An aspartate flanked by leucines sits in a loop of the target, a Roadblock/LAMTOR2 domain-containing protein, placing a negative charge beside a nonpolar patch.

Target sequence: MSRIDQIEQLLKRLVALTPDLEGAILVTLDGLPIASALAGGTDEDRVAAMGAAALATGSRTVSELSRGELEQVLVKGSEGYIVHIAAGREAVLMGISNGLAKLGMILFEMKSTAKELARELA

The starting binder is a helical miniprotein of 66 residues: SSSSAEKNRRVIRRLRRAVRSYQRAKRDGGVSSETLEDEKRKAARLRRVLRKLGLDDEQLERALLR

The two are predicted to dock like this:
């Protein structure tokens, strides 16, 4: 199984095993998709670009307010969460949930997967 | 394997597009230096990531030379 296939399988496993998580995508810090487990018809390039914008704003905010380095970004909408977790130095794991998701569970599972992804990218 | 080859082709196309976007921005003179550096960063980072994922150096070099 290729390294790209391994990344995709980690994403598919994350979505399959995490209640109310509906999709996951691994992107560069600049918003370019690497691999995904998203519903068919999803515009991966657009999702990745929007994520990069959120990360840039978050990173600047923590830096300007002397809060260290950005570790995660959470966007809470009325119908779910969009969660961004760093996966090594070059990439970010994004997760998209419905509104029934338990945030603690989402964060726990995504952080675990992000560590696995970071090892694949080292 | 064909699924693996297809995924590799998709990410290489993304890299090629990013490199071409940078090359166009560099030629056009009308973009800000910030925009030019952003385009360069995007392409360089994706290249580094794909190399870490085990893409053949020859494939990466050919993609960057076009």
């Amino acid at each position: 199984m290729s390294r790209i296939d391994q990344i995709e399988q980690l994403l598919k496993r994350l979505v399959a095993l995490t209640p109310d998580l509906e999709g996951a995508i691994l992107v560069t810090l600049d918003g370019l998709p690497i691999a995904s487990a998203l519903a068919g018809g999803t515009d991966e390039d657009r999702v990745a670009a929007m994520g990069a914008a959120a990360l840039a704003t978050g990173s600047r905010t923590v830096s300007e307010l002397s809060r260290g380095e950005l570790e995660q970004v959470l966007v809470k909408g009325s119908e779910g969460y969009i969660v961004h977790i760093a996966a090594g130095r070059e990439a970010v794991l994004m997760g998209i949930s419905n509104g029934l998701a338990k945030l603690g569970m989402i964060l726990f599972e995504m952080k675990s997967t992000a560590k696995e992804l970071a090892r694949e990218l080292a | 394997s064909s699924s693996s080859a297809e995924k590799n082709r998709r990410v290489i196309r993304r890299l090629r597009r990013a490199v071409r976007s940078y090359q166009r921005a560099k030629r056009d003179g009308g973009v800000s230096s910030e925009t030019l550096e952003d385009e360069k960063r995007k392409a360089a980072r994706l290249r580094r990531v794909l190399r870490k994922l085990g893409l053949d150096d020859e494939q990466l070099e050919r993609a960057l030379l076009r």

All structures here are models, so every effect on binding is a prediction rather than a measurement.

The binder's second helix lies across that aspartate, Asp30, and the nearby nonpolar surface, while its first helix meets the target's N-terminal region and the acidic pair Glu44 and Asp45. Each mutant is made from, and compared with, the best binder so far, called the parent.

## Mutant 1: R14V, G54W

Together, R14V and G54W are predicted to be severely damaging. Arg14, in the binder's first helix, rests against target Pro33 and forms salt bridges with Glu44 and Asp45, whereas the loop residue Gly54 has no consistent partner. The mutant cannot be placed reliably on the target. Valine's lack of charge and reach is a plausible cause, but tryptophan may also strain the loop.

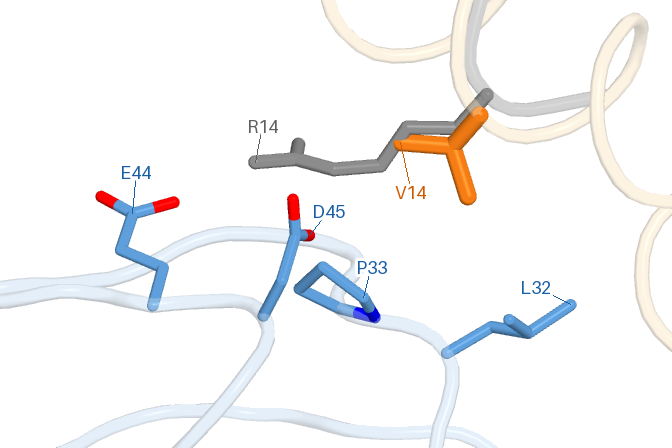
R14V near target Pro33, Glu44 and Asp45, with the old side chain in gray, the new one in orange and target residues in blue. Each close-up shows one of several predicted models, with close polar atoms joined by dashes; the text goes by what most predictions agree on, which may be fewer bonds.

## Mutant 2: K7H, R45H

The pair K7H and R45H is also predicted to be highly damaging. In the parent, Lys7 of the first helix pairs with target Asp5 and Glu8, and Arg45 of the second with target Asp30 and Glu90. No dependable complex emerges with histidines, which are shorter and mostly neutral. Either mutation could be responsible.

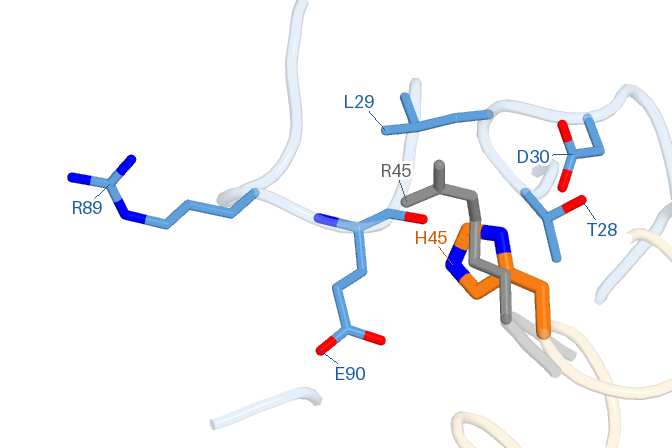
R45H beside target Leu29, Asp30 and Glu90.

## Mutant 3: L46P

L46P is predicted to be very damaging. The binder's Leu46 nestles against target Thr28 and Leu32, and with proline the binding mode becomes uncertain. Proline lacks the amide hydrogen that a helix needs, so it probably distorts the second helix as well as removing leucine's contacts.

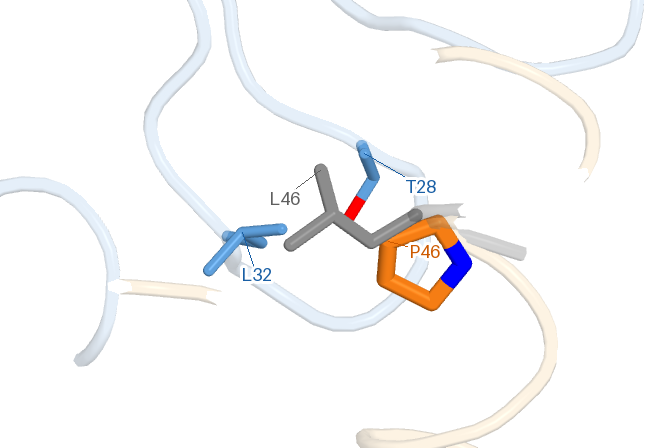
L46P with target Thr28 and Leu32.

## Mutant 4: A44T, L64V

Combining A44T with L64V is predicted to be advantageous. These positions, in the binder's second and third helices, make no persistent contact with the target before or after, so the contacts do not explain the gain. This mutant becomes the parent.

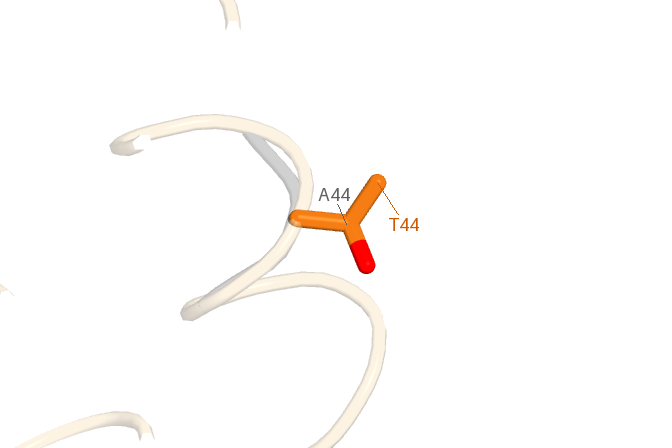
A44T, with no target residue close enough to be drawn.

## Mutant 5: R14Y, V49Y, K52N

R14Y, V49Y and K52N are jointly predicted to be severely damaging, and the binder finds no convincing position. Tyrosine cannot reproduce the salt bridges of Arg14, and it may be too bulky to replace Val49, which fits against target Ile34 and Glu90. The backbone hydrogen bond between Lys52 and target Arg3 may also suffer. These effects cannot be separated.

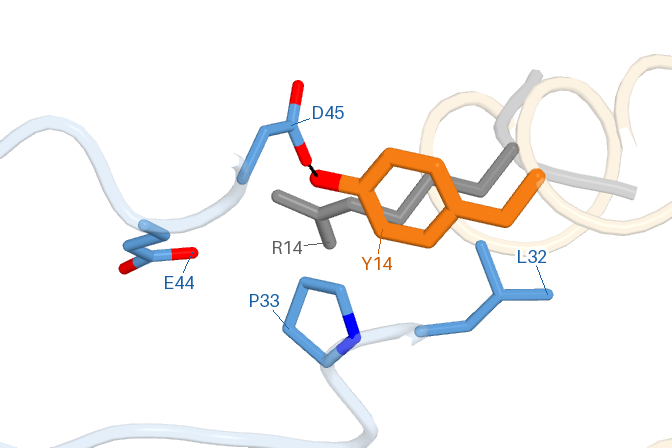
R14Y near target Pro33, Glu44 and Asp45.

## Mutant 6: L55I

L55I is predicted to be tolerated, with essentially no change. In the loop after the binder's second helix, Leu55 leans on target Ile4. Isoleucine only grazes that residue, but the binder's Lys7 now lies against it, perhaps compensating. The parent is retained.

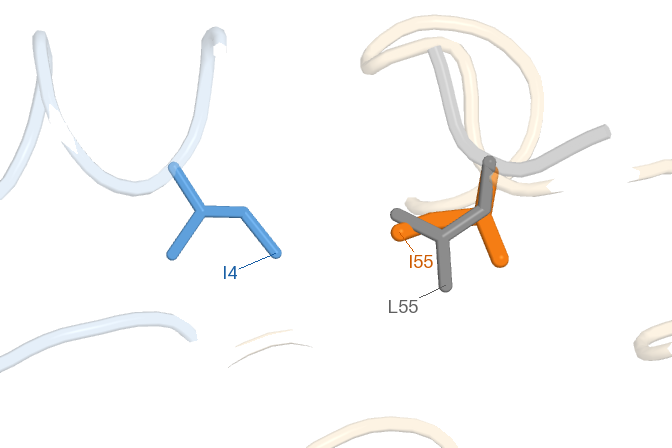
L55I next to target Ile4.

## Mutant 7: L46Y

The prediction for L46Y is advantageous. Tyrosine preserves leucine's contacts with target Thr28 and Leu32 and adds a hydrogen bond to the backbone of Pro33. A nonpolar ring tipped with a hydroxyl probably suits this patch, where a carbonyl lies among nonpolar side chains. Elsewhere, target Ile4 gains contact with binder Lys7 and loses it with Leu55. Tyr46 is carried forward.

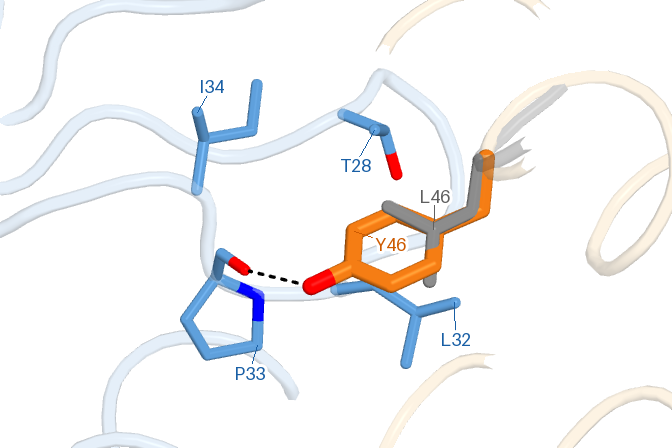
L46Y among target Thr28, Leu32, Pro33 and Ile34.

## Mutant 8: S1R, R41N, L53Q

As a set, S1R, R41N and L53Q are predicted to be strongly damaging, leaving no trustworthy bound arrangement. The parent's Ser1 and Arg41 merely brush the target, while Leu53, at the end of the second helix, sits among target Arg3, Ile4, Ile7 and Leu121. A polar amide in this largely hydrophobic setting is the likeliest problem, although L53Q is not tested alone.

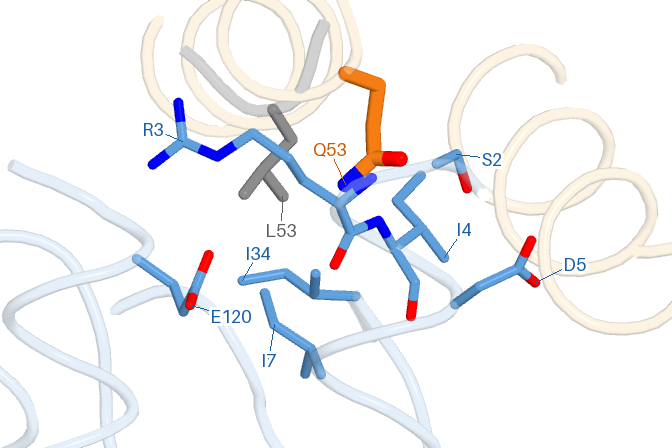
L53Q laid onto the parent's pose, near target Arg3, Ile4 and Ile7.

## Mutant 9: V49R

On its own, V49R is predicted to be severely damaging. Val49 holds the binder's second helix close to target Ile34 and Glu90, and the arginine mutant cannot be positioned with confidence. Despite the nearby glutamate, the space seems too tight and nonpolar for a long, charged side chain.

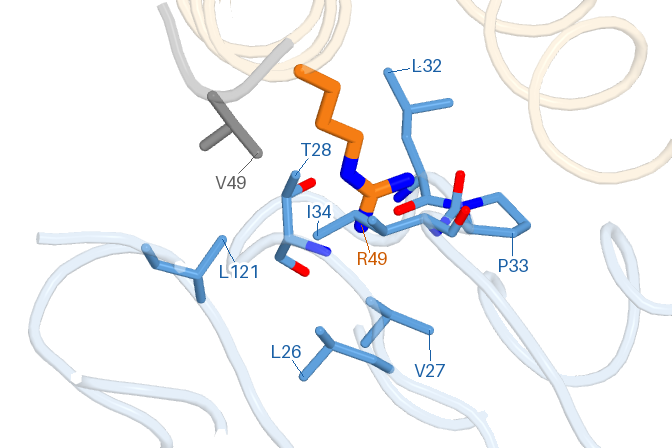
V49R laid onto the parent's pose, near target Thr28, Ile34 and Leu121.

## Mutant 10: S1N, S4M, Y46L

The combination of S1N, S4M and Y46L is predicted to be highly damaging. Binder position 1 loses a marginal contact, and Met4 trades serine's hydrogen bond to target Asp5 for contact with target Ser2. Leu46 still meets target Leu32 but gives up Thr28 and the hydrogen bond to Pro33. Given mutant 7, this reversion probably contributes, though the other mutations may too.

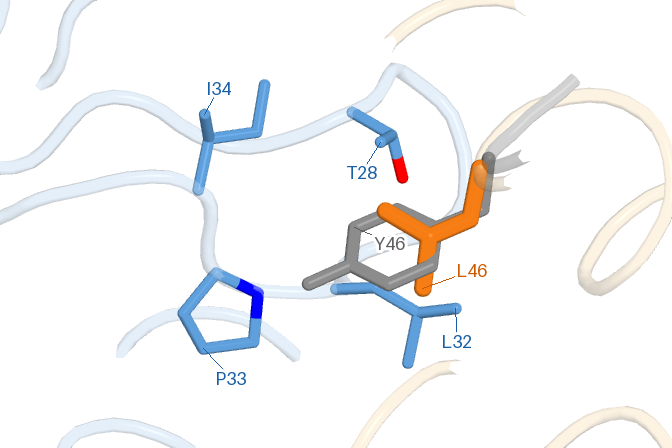
Y46L among target Thr28, Leu32, Pro33 and Ile34.

## Mutant 11: K52L

K52L is predicted to be very damaging. Near the end of the second helix, leucine settles against target Arg3 and Ile7, the backbone hydrogen bond to Arg3 disappears, and the binder shifts. Its first helix gains contacts with target Asp45 and Leu32, but Ser4 and Lys7 lose their polar links to target Asp5. The new contacts apparently do not repay those lost.

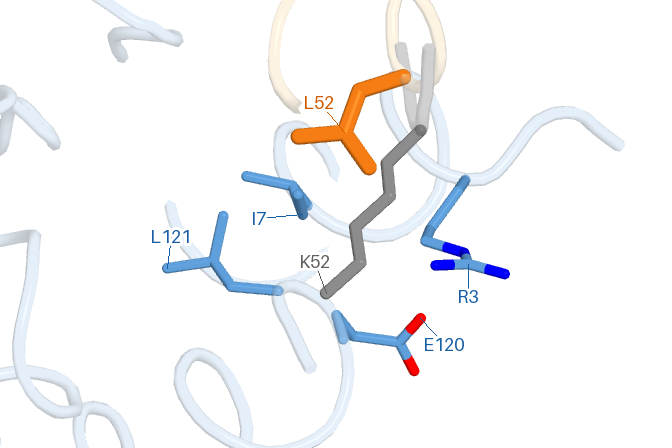
K52L near target Arg3, Ile7 and Leu121, with the parent laid onto the new pose.

## Mutant 12: S4N, R45V

S4N with R45V is predicted to be severely damaging and yields no credible complex. The parent's Ser4 hydrogen-bonds to target Asp5, and its Arg45 runs along target Leu29 to bridge Asp30 and Glu90. Valine cannot make those salt bridges, which probably matters, but S4N may share the blame.

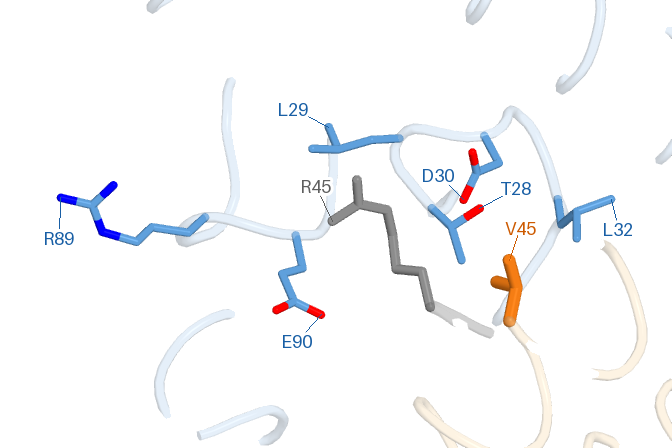
R45V beside target Leu29, Asp30 and Glu90.

## Mutant 13: K52R

K52R is predicted to be tolerated, leaving the design about level with its parent. Arginine keeps the backbone hydrogen bond to target Arg3 and adds a salt bridge to Glu90, without evident benefit. Set against K52L, this suggests that a long, basic side chain suits the position. The parent keeps Lys52.

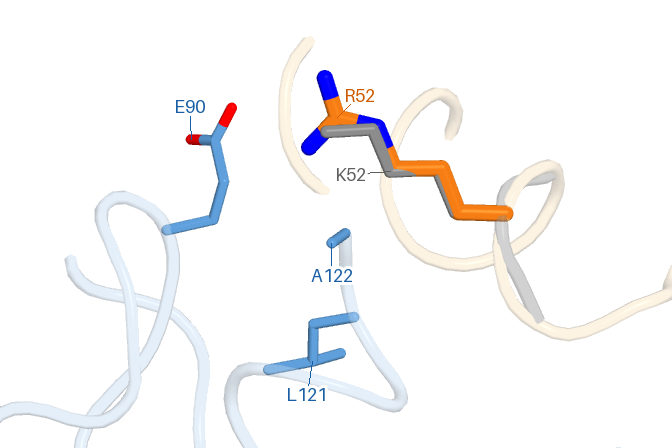
K52R with target Glu90, Leu121 and Ala122.

## Mutant 14: R45K

R45K is predicted to be strongly damaging. The charge is conserved, yet the binder no longer adopts a well-defined position. Arginine's broad guanidinium group can donate hydrogen bonds in several directions, and lysine's compact amino group probably cannot span target Asp30 and Glu90 in the same way.

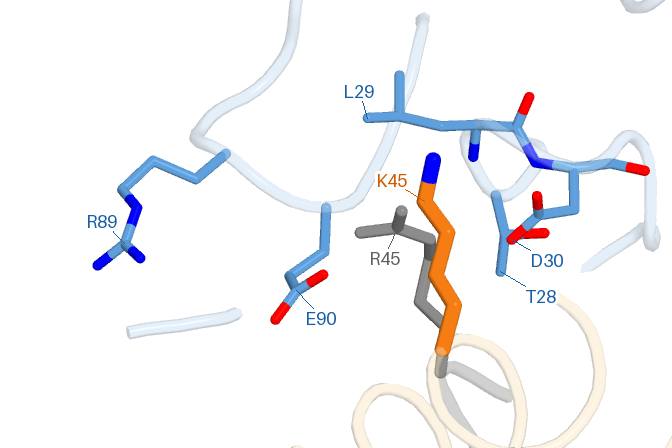
R45K laid onto the parent's pose, beside target Leu29, Asp30 and Glu90.

## Mutant 15: N8D, V11A, L55I

Taken together, N8D, V11A and L55I are predicted to be advantageous. In the first helix, Asn8 only skims target Ile4, whereas Asp8 hydrogen-bonds to the backbone and side chain of target Ser2. The smaller Ala11 largely withdraws from Ile4, and Ile55 now meets target Ser2. Binder Ser4 exchanges its bond to target Asp5 for contact with Met1, and binder Lys52 gains a salt bridge to Glu90. A better fit around the target's N-terminus may explain the gain, though no single mutation can be credited. All three pass into the new parent.

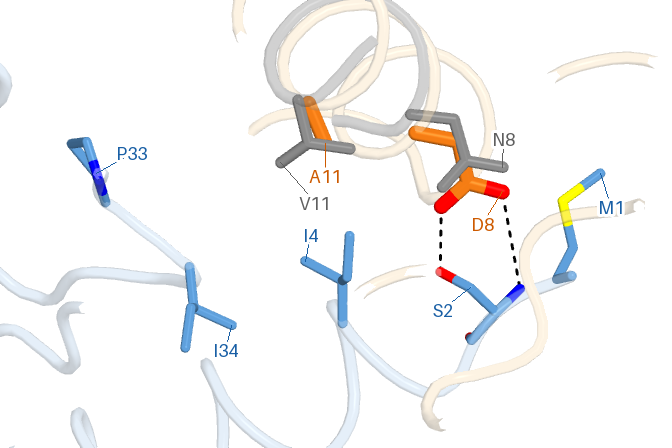
N8D and V11A near target Met1, Ser2 and Ile4.

## Mutant 16: K42H

The prediction for K42H is highly damaging. Lys42, in the second helix, stretches along target Asp30 and Leu32. Histidine hydrogen-bonds to Asp30 but misses Leu32, and binder Asp8 loses its bond to the backbone of target Ser2. Lysine's length and charge appear to be worth more than the new hydrogen bond.

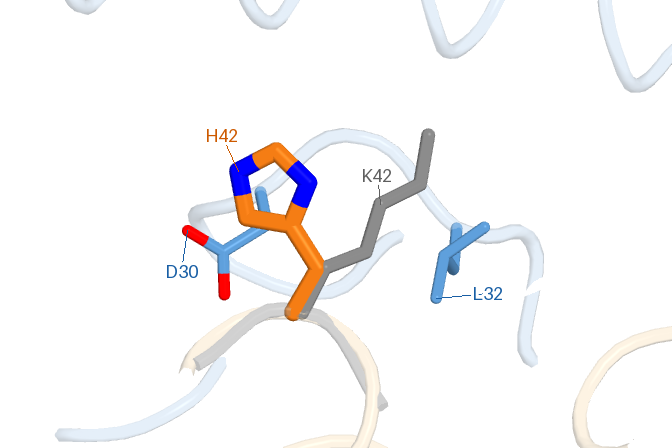
K42H with target Asp30 and Leu32.

## What the target favors

The best design is mutant 15, which carries N8D, V11A, A44T, L46Y, L55I and L64V and is predicted to be far better than the starting binder.

Final sequence: SSSSAEKDRRAIRRLRRAVRSYQRAKRDGGVSSETLEDEKRKATRYRRVLRKLGIDDEQLERAVLR

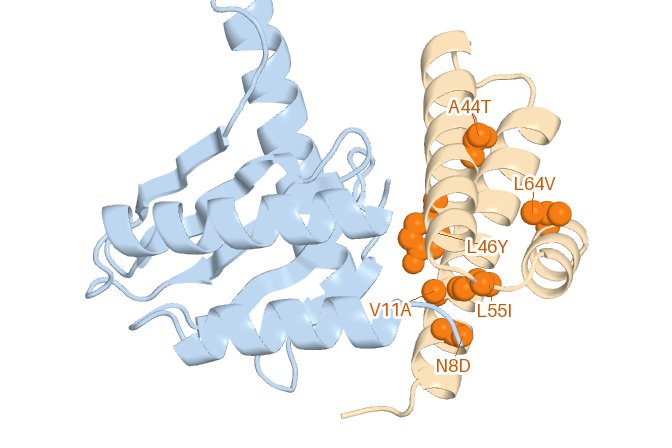
The final complex, with the target in pale blue, the binder in pale orange and side chains that differ from the start as orange spheres.

The predictions favor a binder whose second helix covers the target's nonpolar surface while basic side chains reach the surrounding acids. The clearest preferences are for arginine at binder position 45, between target Asp30 and Glu90, and tyrosine at 46, reaching the backbone of target Pro33. Single mutations also support lysine at 42, a compact nonpolar residue at 49, and lysine or arginine at 52.

Evidence from combined mutations is less direct. It favors Lys7 and Arg14 opposite the target's acidic pairs, a hydrophobic Leu53 against target Ile7 and Leu121, and Asp8, accompanied by Ala11 and Ile55, at the target's N-terminus.

The models argue against proline within the second helix, a long or bulky residue at 49, leucine at 52, and shortening or neutralizing the basic side chains that face the target's acids. At position 45, even a substitution that keeps the charge is predicted to be severely damaging.